User: The target is 15-hydroxyprostaglandin dehydrogenase [NAD(+)] from Entelegynae: MSNVPVAIVTGGAQGLGAAICIELLKQGYKVCVADIQEYKGKHFVHQQEEEFGSENVIFSACDVTKESDYISTFELTLKTFHRVDVLINNAGILLEQDPHTLLSVNLLGPIIGCQTAFKYMGKS

The starting antibody Fv, numbered sequentially along each chain, is: VH: QVQLVQSGAEVKKPGSSVKVSCKASGYSLSKYNIHWVRQAPGQGLEWIGYIYPRLELIEYNQNFKDKATITADESTNTAYMELSSLRSEDTAFYFCARLMSRKQYWGQGTTVTVSS VL: DIQLTQSPSSLSASVGDRVTMSCKSSQSLLNSNRGRYSVAWYQQKPGKAPKLLIYWNSKLQSGVPSRFSGSGSGTDFTLTISSLQPEDIATYYCHQRLDGRTFGGGTKLEIK

Predicted starting complex, target first:
Amino acid sequence: MSNVPVAIVTGGAQGLGAAICIELLKQGYKVCVADIQEYKGKHFVHQQEEEFGSENVIFSACDVTKESDYISTFELTLKTFHRVDVLINNAGILLEQDPHTLLSVNLLGPIIGCQTAFKYMGKS
Amino acid sequence: QVQLVQSGAEVKKPGSSVKVSCKASGYSLSKYNIHWVRQAPGQGLEWIGYIYPRLELIEYNQNFKDKATITADESTNTAYMELSSLRSEDTAFYFCARLMSRKQYWGQGTTVTVSS
Amino acid sequence: DIQLTQSPSSLSASVGDRVTMSCKSSQSLLNSNRGRYSVAWYQQKPGKAPKLLIYWNSKLQSGVPSRFSGSGSGTDFTLTISSLQPEDIATYYCHQRLDGRTFGGGTKLEIK
Repeated sequence: MSNVPVAIVTGGAQGLGAAICIELLKQGYKVCVADIQEYKGKHFVHQQEEEFGSENVIFSACDVTKESDYISTFELTLKTFHRVDVLINNAGILLEQDPHTLLSVNLLGPIIGCQTAFKYMGKS
Repeated sequence: QVQLVQSGAEVKKPGSSVKVSCKASGYSLSKYNIHWVRQAPGQGLEWIGYIYPRLELIEYNQNFKDKATITADESTNTAYMELSSLRSEDTAFYFCARLMSRKQYWGQGTTVTVSS
Repeated sequence: DIQLTQSPSSLSASVGDRVTMSCKSSQSLLNSNRGRYSVAWYQQKPGKAPKLLIYWNSKLQSGVPSRFSGSGSGTDFTLTISSLQPEDIATYYCHQRLDGRTFGGGTKLEIK
């Protein structure tokens, strides 16, 4: 338990994020799937629990544009798995015509994620 | 030591309802899924749906959305499946199952007979 | 919904025979994230719950004899018993969980 690495993957419910989650689980990681799509994310986690065990994967509802959601995700992950070793800032959108929303998800999201990671994964 | 024990056989009239129970022992029902599967006499297996309390998921086969209602009572560690508006074609053997990992647990089955 | 069609519906063979049965899907069962097909095979004896034999198309469940194997790709899948034993009398179901959950109609296996 204590030597098992733990990752958080944003945008982890589908596409590349889901593939990253599965590969990490295959490598023996415990994974927090962080995604704004609550139903899709919970369904994906259920599928992974069926193969990898319910003790190895969790879901956190996370809007990457909101610091409070990152904080909740890190706190849930720490409460459940007792460490966080990797944050994968995968969340992004492509077909958004509002440039404010596009920049918020694709640029501000990773910035908030990194800032939150420093708070929870900082040097001890 | 994980065990699923279902309620006994039921004989019902068309148009009535039936509620089949599935009591889990050896673990907390809230932490795992419970699926329901039926098998009409001489026929194959038919998935009805599942409930997974920890993730707040309930899903149904489209053919059963207006027929079945799946619930769980965490205080008694028991899942339920209720069938409404029973018809003769609902006569079947009904299983509950935990299908969370490769190690699967199935209830003993419950016969529901619908006769006029 | 994904439909699974099994053939034949029943099959009779002798002890020691190689037995094959087919499962066809209405659409590809490839899980692109895993690079594997989301197909399982179950054995069911009369009055008993189904027993998982094969998952991910070709992976043998623990405790299942190695005479059982699964194969196939795309929409076409096969369960093979390399040397039929008396205890293999059962009905066999394919199952998918790529999108929803579906069982095939079953293949009833009997010994001559």

Model: All structures and outcomes here are predictions, with no experimental support.

User: Is aspartate in place of heavy-chain Tyr52 likely to gain or lose affinity?

Model: Tyr52 lies against target His46 and Glu49, hydrogen-bonding to the latter. A large gain is predicted, making this variant the incumbent, the best design so far. Asp52 hydrogen-bonds to target His46, and new bonds join heavy-chain Lys31 and His35 to target Ser54 and Glu50, respectively. The smaller residue may let the loops settle better, outweighing repulsion from target Glu49 and a lost salt bridge to target Lys42.

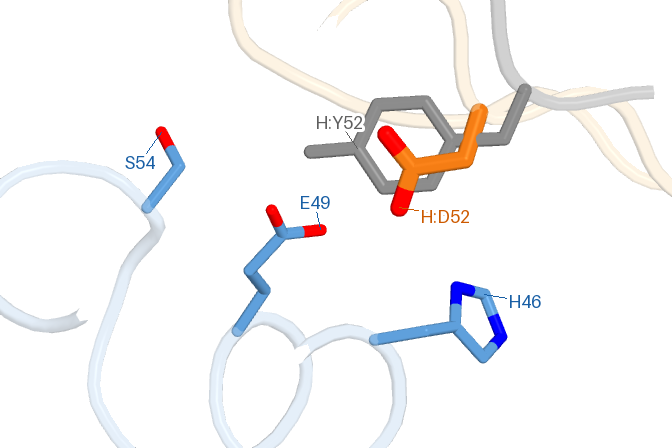
Aspartate (orange) in place of heavy-chain Tyr52 (gray), with target His46, Glu49 and Ser54 (blue). Each close-up shows one of several predicted models, with close polar atoms joined by dashes; the description keeps to bonds found in a majority of the models.

User: Is glutamine in place of light-chain Arg34 likely to be harmful?

Model: Arg34 touches target Ile22 and forms a salt bridge with target Glu51. The mutation is predicted to be neutral, so the incumbent stays. Glutamine keeps only the Ile22 contact, but relieving repulsion from target Lys26 may offset the lost bridge.

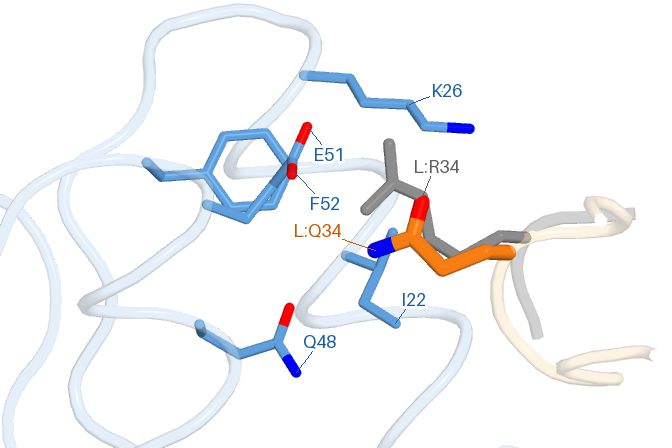
Glutamine in place of light-chain Arg34, with target Ile22, Lys26 and Glu51.

User: Should I expect a boost from phenylalanine in place of heavy-chain Arg54, methionine in place of heavy-chain Leu99 and isoleucine in place of light-chain Arg34?

Model: Arg54 and Arg34 pair with target Glu49 and Glu51, respectively, while Leu99 grazes target Glu50. Expect a steep decline. No reliable binding arrangement emerges; losing both salt bridges may contribute, but no single mutation can be blamed.

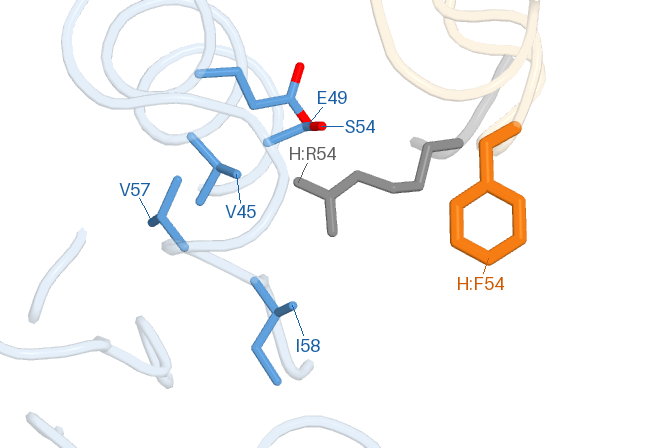
Phenylalanine in place of heavy-chain Arg54, overlaid on the incumbent's pose, with target Glu49 and Ser54.

User: Would the binder improve with leucine in place of heavy-chain His35, glycine in place of heavy-chain Leu99 and asparagine in place of light-chain Arg34?

Model: His35 hydrogen-bonds to target Glu50, which Leu99 brushes, and Arg34 meets target Ile22 and Glu51. A decline is expected. Gly99 still brushes Glu50 and Asn34 keeps Ile22, but Leu35 makes no lasting contact. A looser hold on both target glutamates is a plausible cause.

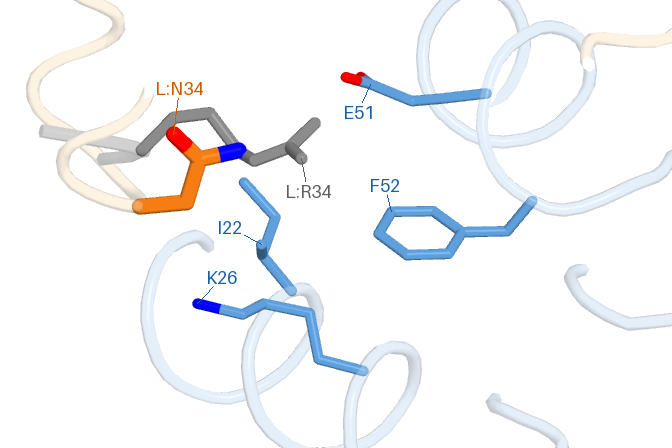
Asparagine in place of light-chain Arg34, with target Ile22 and Glu51.

User: Tag this step better, worse or tie: isoleucine in place of heavy-chain Leu99, glycine in place of heavy-chain Ser101 and aspartate in place of light-chain Asn33.

Model: Leu99 grazes target Glu50, Ser101 hydrogen-bonds to that residue's backbone and to target Glu51, and Asn33 touches target Ile22. The prediction is worse. Ile99 and Asp33 keep the old contacts, while Gly101 bonds to the backbone of target Glu49 and Glu50 but loses Glu51. That loss may matter, though the mutations' effects cannot be separated.

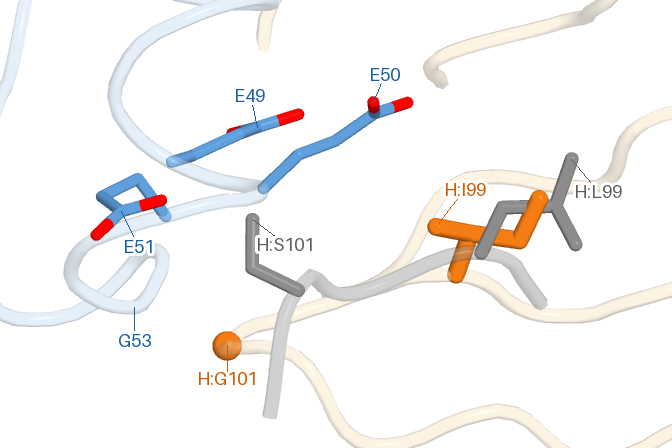
Glycine and isoleucine in place of heavy-chain Ser101 and Leu99, with target Glu50 and Glu51 and the incumbent overlaid on the new pose.

User: Would serine in place of heavy-chain Leu55 gain or lose affinity?

Model: Leu55 nestles against Lys42, Val45 and His46 on a target helix. A large loss is predicted, with no dependable placement of the binder. Serine is probably too small and polar to cover this patch.

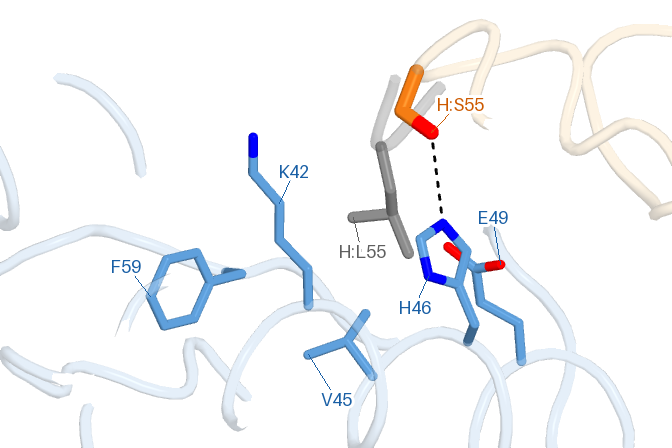
Serine in place of heavy-chain Leu55, with target Lys42, Val45 and His46.

User: Is lysine in place of heavy-chain Arg54 likely to hurt?

Model: Arg54 pairs with target Glu49 and hydrogen-bonds to the backbone of target Ser54 and Val57. The predicted effect is neutral, leaving the incumbent unchanged. Lysine preserves those bonds, suggesting that either long, positive side chain serves.

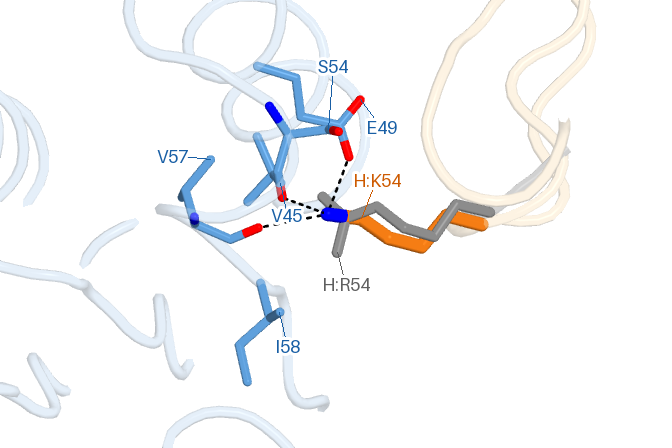
Lysine in place of heavy-chain Arg54, with target Glu49, Ser54 and Val57.

User: Should binding rise with leucine in place of heavy-chain Tyr50, serine in place of light-chain Asn33 and alanine in place of light-chain Leu98?

Model: Tyr50 rests on target His46, Asn33 touches target Ile22, and Leu98 skims target Gln47. Expect a decline. Leu50 keeps its partner, but Ser33 only grazes target Ala18 and Ile22, and Ala98 loses contact. Together, the smaller side chains probably fit less snugly.

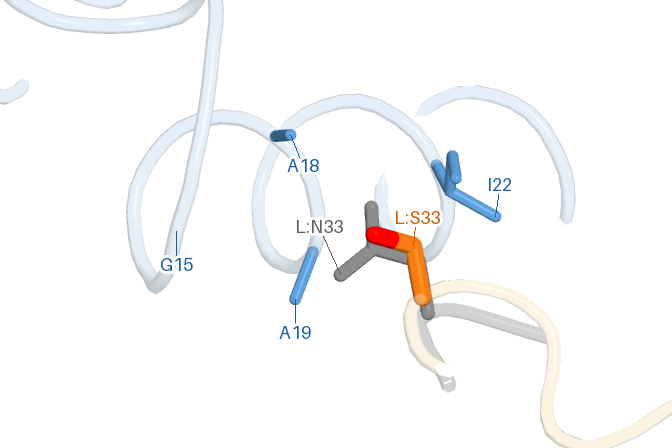
Serine in place of light-chain Asn33, with target Ala18 and Ile22.

User: If we introduce glycine in place of heavy-chain Arg54, should the binder improve?

Model: Arg54 links target Glu49, Ser54 and Val57. A sharp decline is expected, and no convincing complex forms. Since lysine is tolerated, the positive charge and reach are probably what glycine lacks, though added flexibility could also hurt.

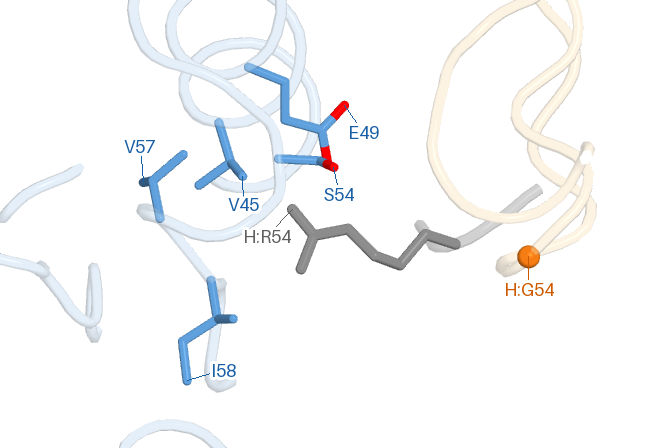
Glycine in place of heavy-chain Arg54, overlaid on the incumbent's pose, with target Glu49, Ser54 and Val57.

User: Better, worse or tie: glycine in place of heavy-chain Leu57, histidine in place of heavy-chain Met100 and lysine in place of light-chain Arg97?

Model: Leu57 covers target Tyr39 and Lys42, while Met100 leans on target Glu50, the salt-bridge partner of Arg97. The prediction is far worse. The binder's position is too uncertain to explain why, although removing two hydrophobic side chains may contribute.

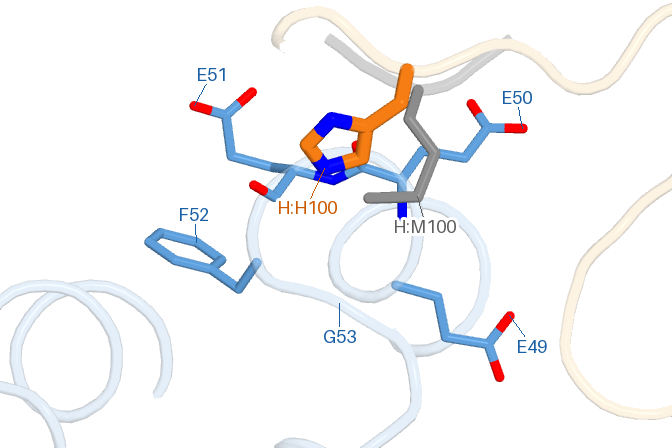
Histidine in place of heavy-chain Met100, overlaid on the incumbent's pose, with target Glu50.

User: Does tyrosine in place of heavy-chain Leu55 gain or lose affinity?

Model: Leu55 sits against target Lys42, Val45 and His46. Predicted affinity falls greatly. Tyrosine reaches target Phe59 but leaves His46, which also loses its bond to heavy-chain Asp52. With serine also faring badly, this site seems to prefer a medium-sized hydrophobic residue.

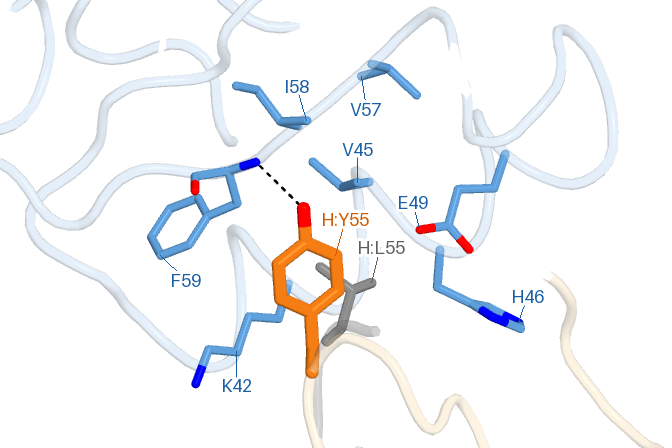
Tyrosine in place of heavy-chain Leu55, with target Val45, His46 and Phe59.

User: Is tyrosine in place of heavy-chain Arg102 likely to harm binding?

Model: Arg102 only skims target Glu51 and Phe52. The mutation is modelled as neutral, and the incumbent remains. Tyrosine settles against target Glu51, but this position appears to contribute little.

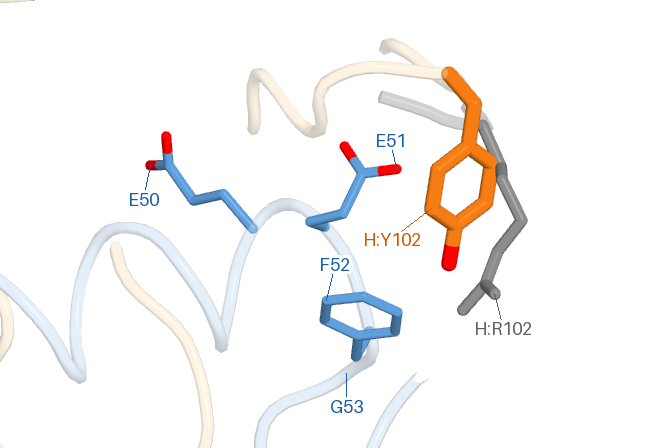
Tyrosine in place of heavy-chain Arg102, with target Glu51 and Phe52.

User: Should I expect a boost from lysine in place of heavy-chain Arg54, valine in place of heavy-chain Ser101 and tyrosine in place of light-chain Arg101?

Model: Arg54 pairs with target Glu49, Ser101 bonds to target Glu50 and Glu51, and Arg101 pairs with Glu50. A boost is predicted, and this becomes the incumbent. Lys54 keeps its salt bridge, Val101 presses against target Glu50 and Glu51, and Tyr101 hydrogen-bonds to target His46 and Glu50. Lysine alone is neutral, so the gain probably involves one or both other mutations, perhaps through closer packing around Glu50.

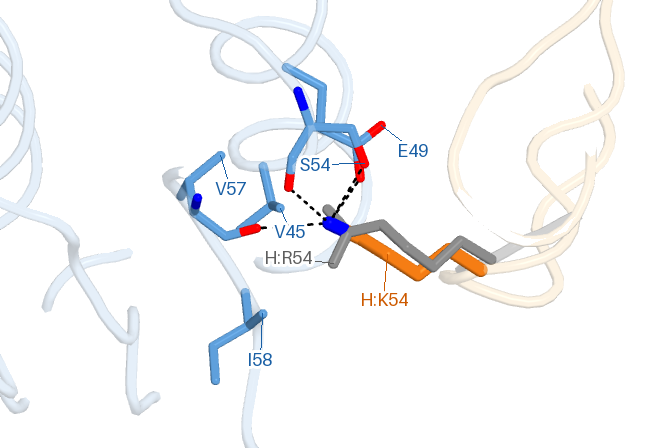
Lysine in place of heavy-chain Arg54, with target Val45, Glu49 and Ser54.

User: Would isoleucine in place of light-chain Asn33 improve the binder?

Model: Asn33 touches target Ile22. Expect no meaningful change, so the incumbent stands. Isoleucine also reaches target Ala18 and Ala19, but that extra hydrophobic contact apparently adds little.

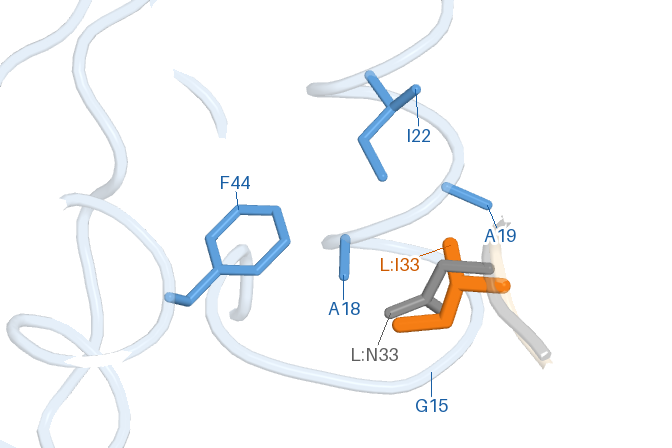
Isoleucine in place of light-chain Asn33, with target Ala18, Ala19 and Ile22.

User: Is arginine in place of heavy-chain Tyr50 better, worse or a tie?

Model: Tyr50 lies against target His46. The prediction is far worse. Arginine keeps that contact and adds a hydrogen bond, while heavy-chain Leu57 loses target Tyr39. These contacts do not explain so large a drop.

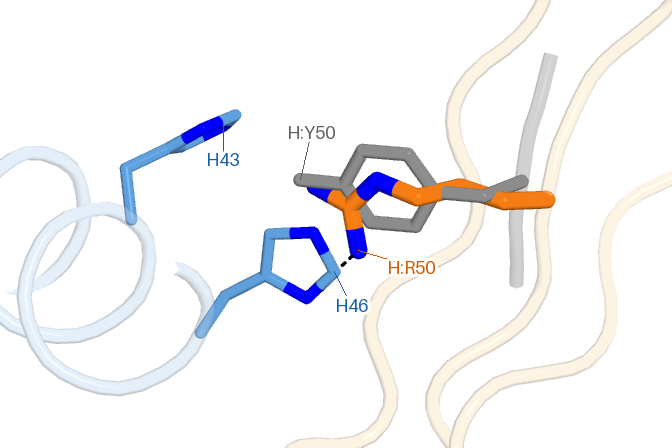
Arginine in place of heavy-chain Tyr50, with target His43 and His46.

User: Which design is best overall?

Model: The incumbent, carrying heavy-chain Asp52, Lys54 and Val101 and light-chain Tyr101, is predicted to bind far better than the start: VH: QVQLVQSGAEVKKPGSSVKVSCKASGYSLSKYNIHWVRQAPGQGLEWIGYIDPKLELIEYNQNFKDKATITADESTNTAYMELSSLRSEDTAFYFCARLMVRKQYWGQGTTVTVSS VL: DIQLTQSPSSLSASVGDRVTMSCKSSQSLLNSNRGRYSVAWYQQKPGKAPKLLIYWNSKLQSGVPSRFSGSGSGTDFTLTISSLQPEDIATYYCHQRLDGYTFGGGTKLEIK

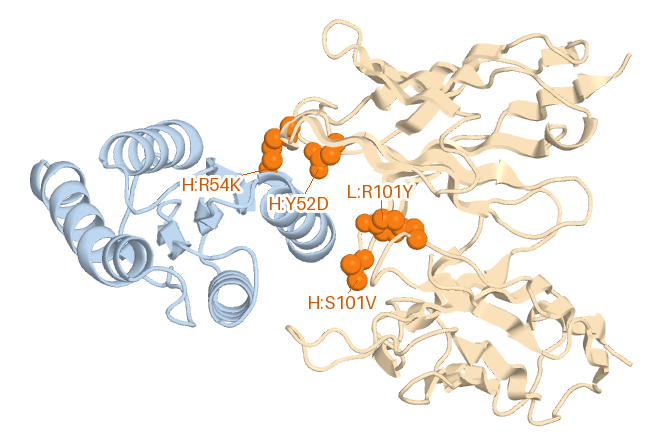
The final complex, with the target pale blue, the binder pale orange and mutated side chains as orange spheres.

User: What does this target want from a binder?

Model: The predictions favor a close fit along the target helix bearing His46, Glu49 and Glu50. On the heavy chain, they favor aspartate over tyrosine at 52 to bond with target His46, arginine or lysine at 54 to meet target Glu49, and leucine at 55 to cover target Val45. Heavy-chain Val101 and light-chain Tyr101 suit target Glu50, though the evidence for them comes only in combination.

They disfavor glycine at heavy-chain 54, serine or tyrosine at 55, and arginine at 50. Combined mutations also suggest caution around target Glu50's other partners: heavy-chain His35 and Met100 and light-chain Arg97. The single mutations at light-chain 33 and 34 and heavy-chain 102 barely shift predicted binding, even where they add contacts.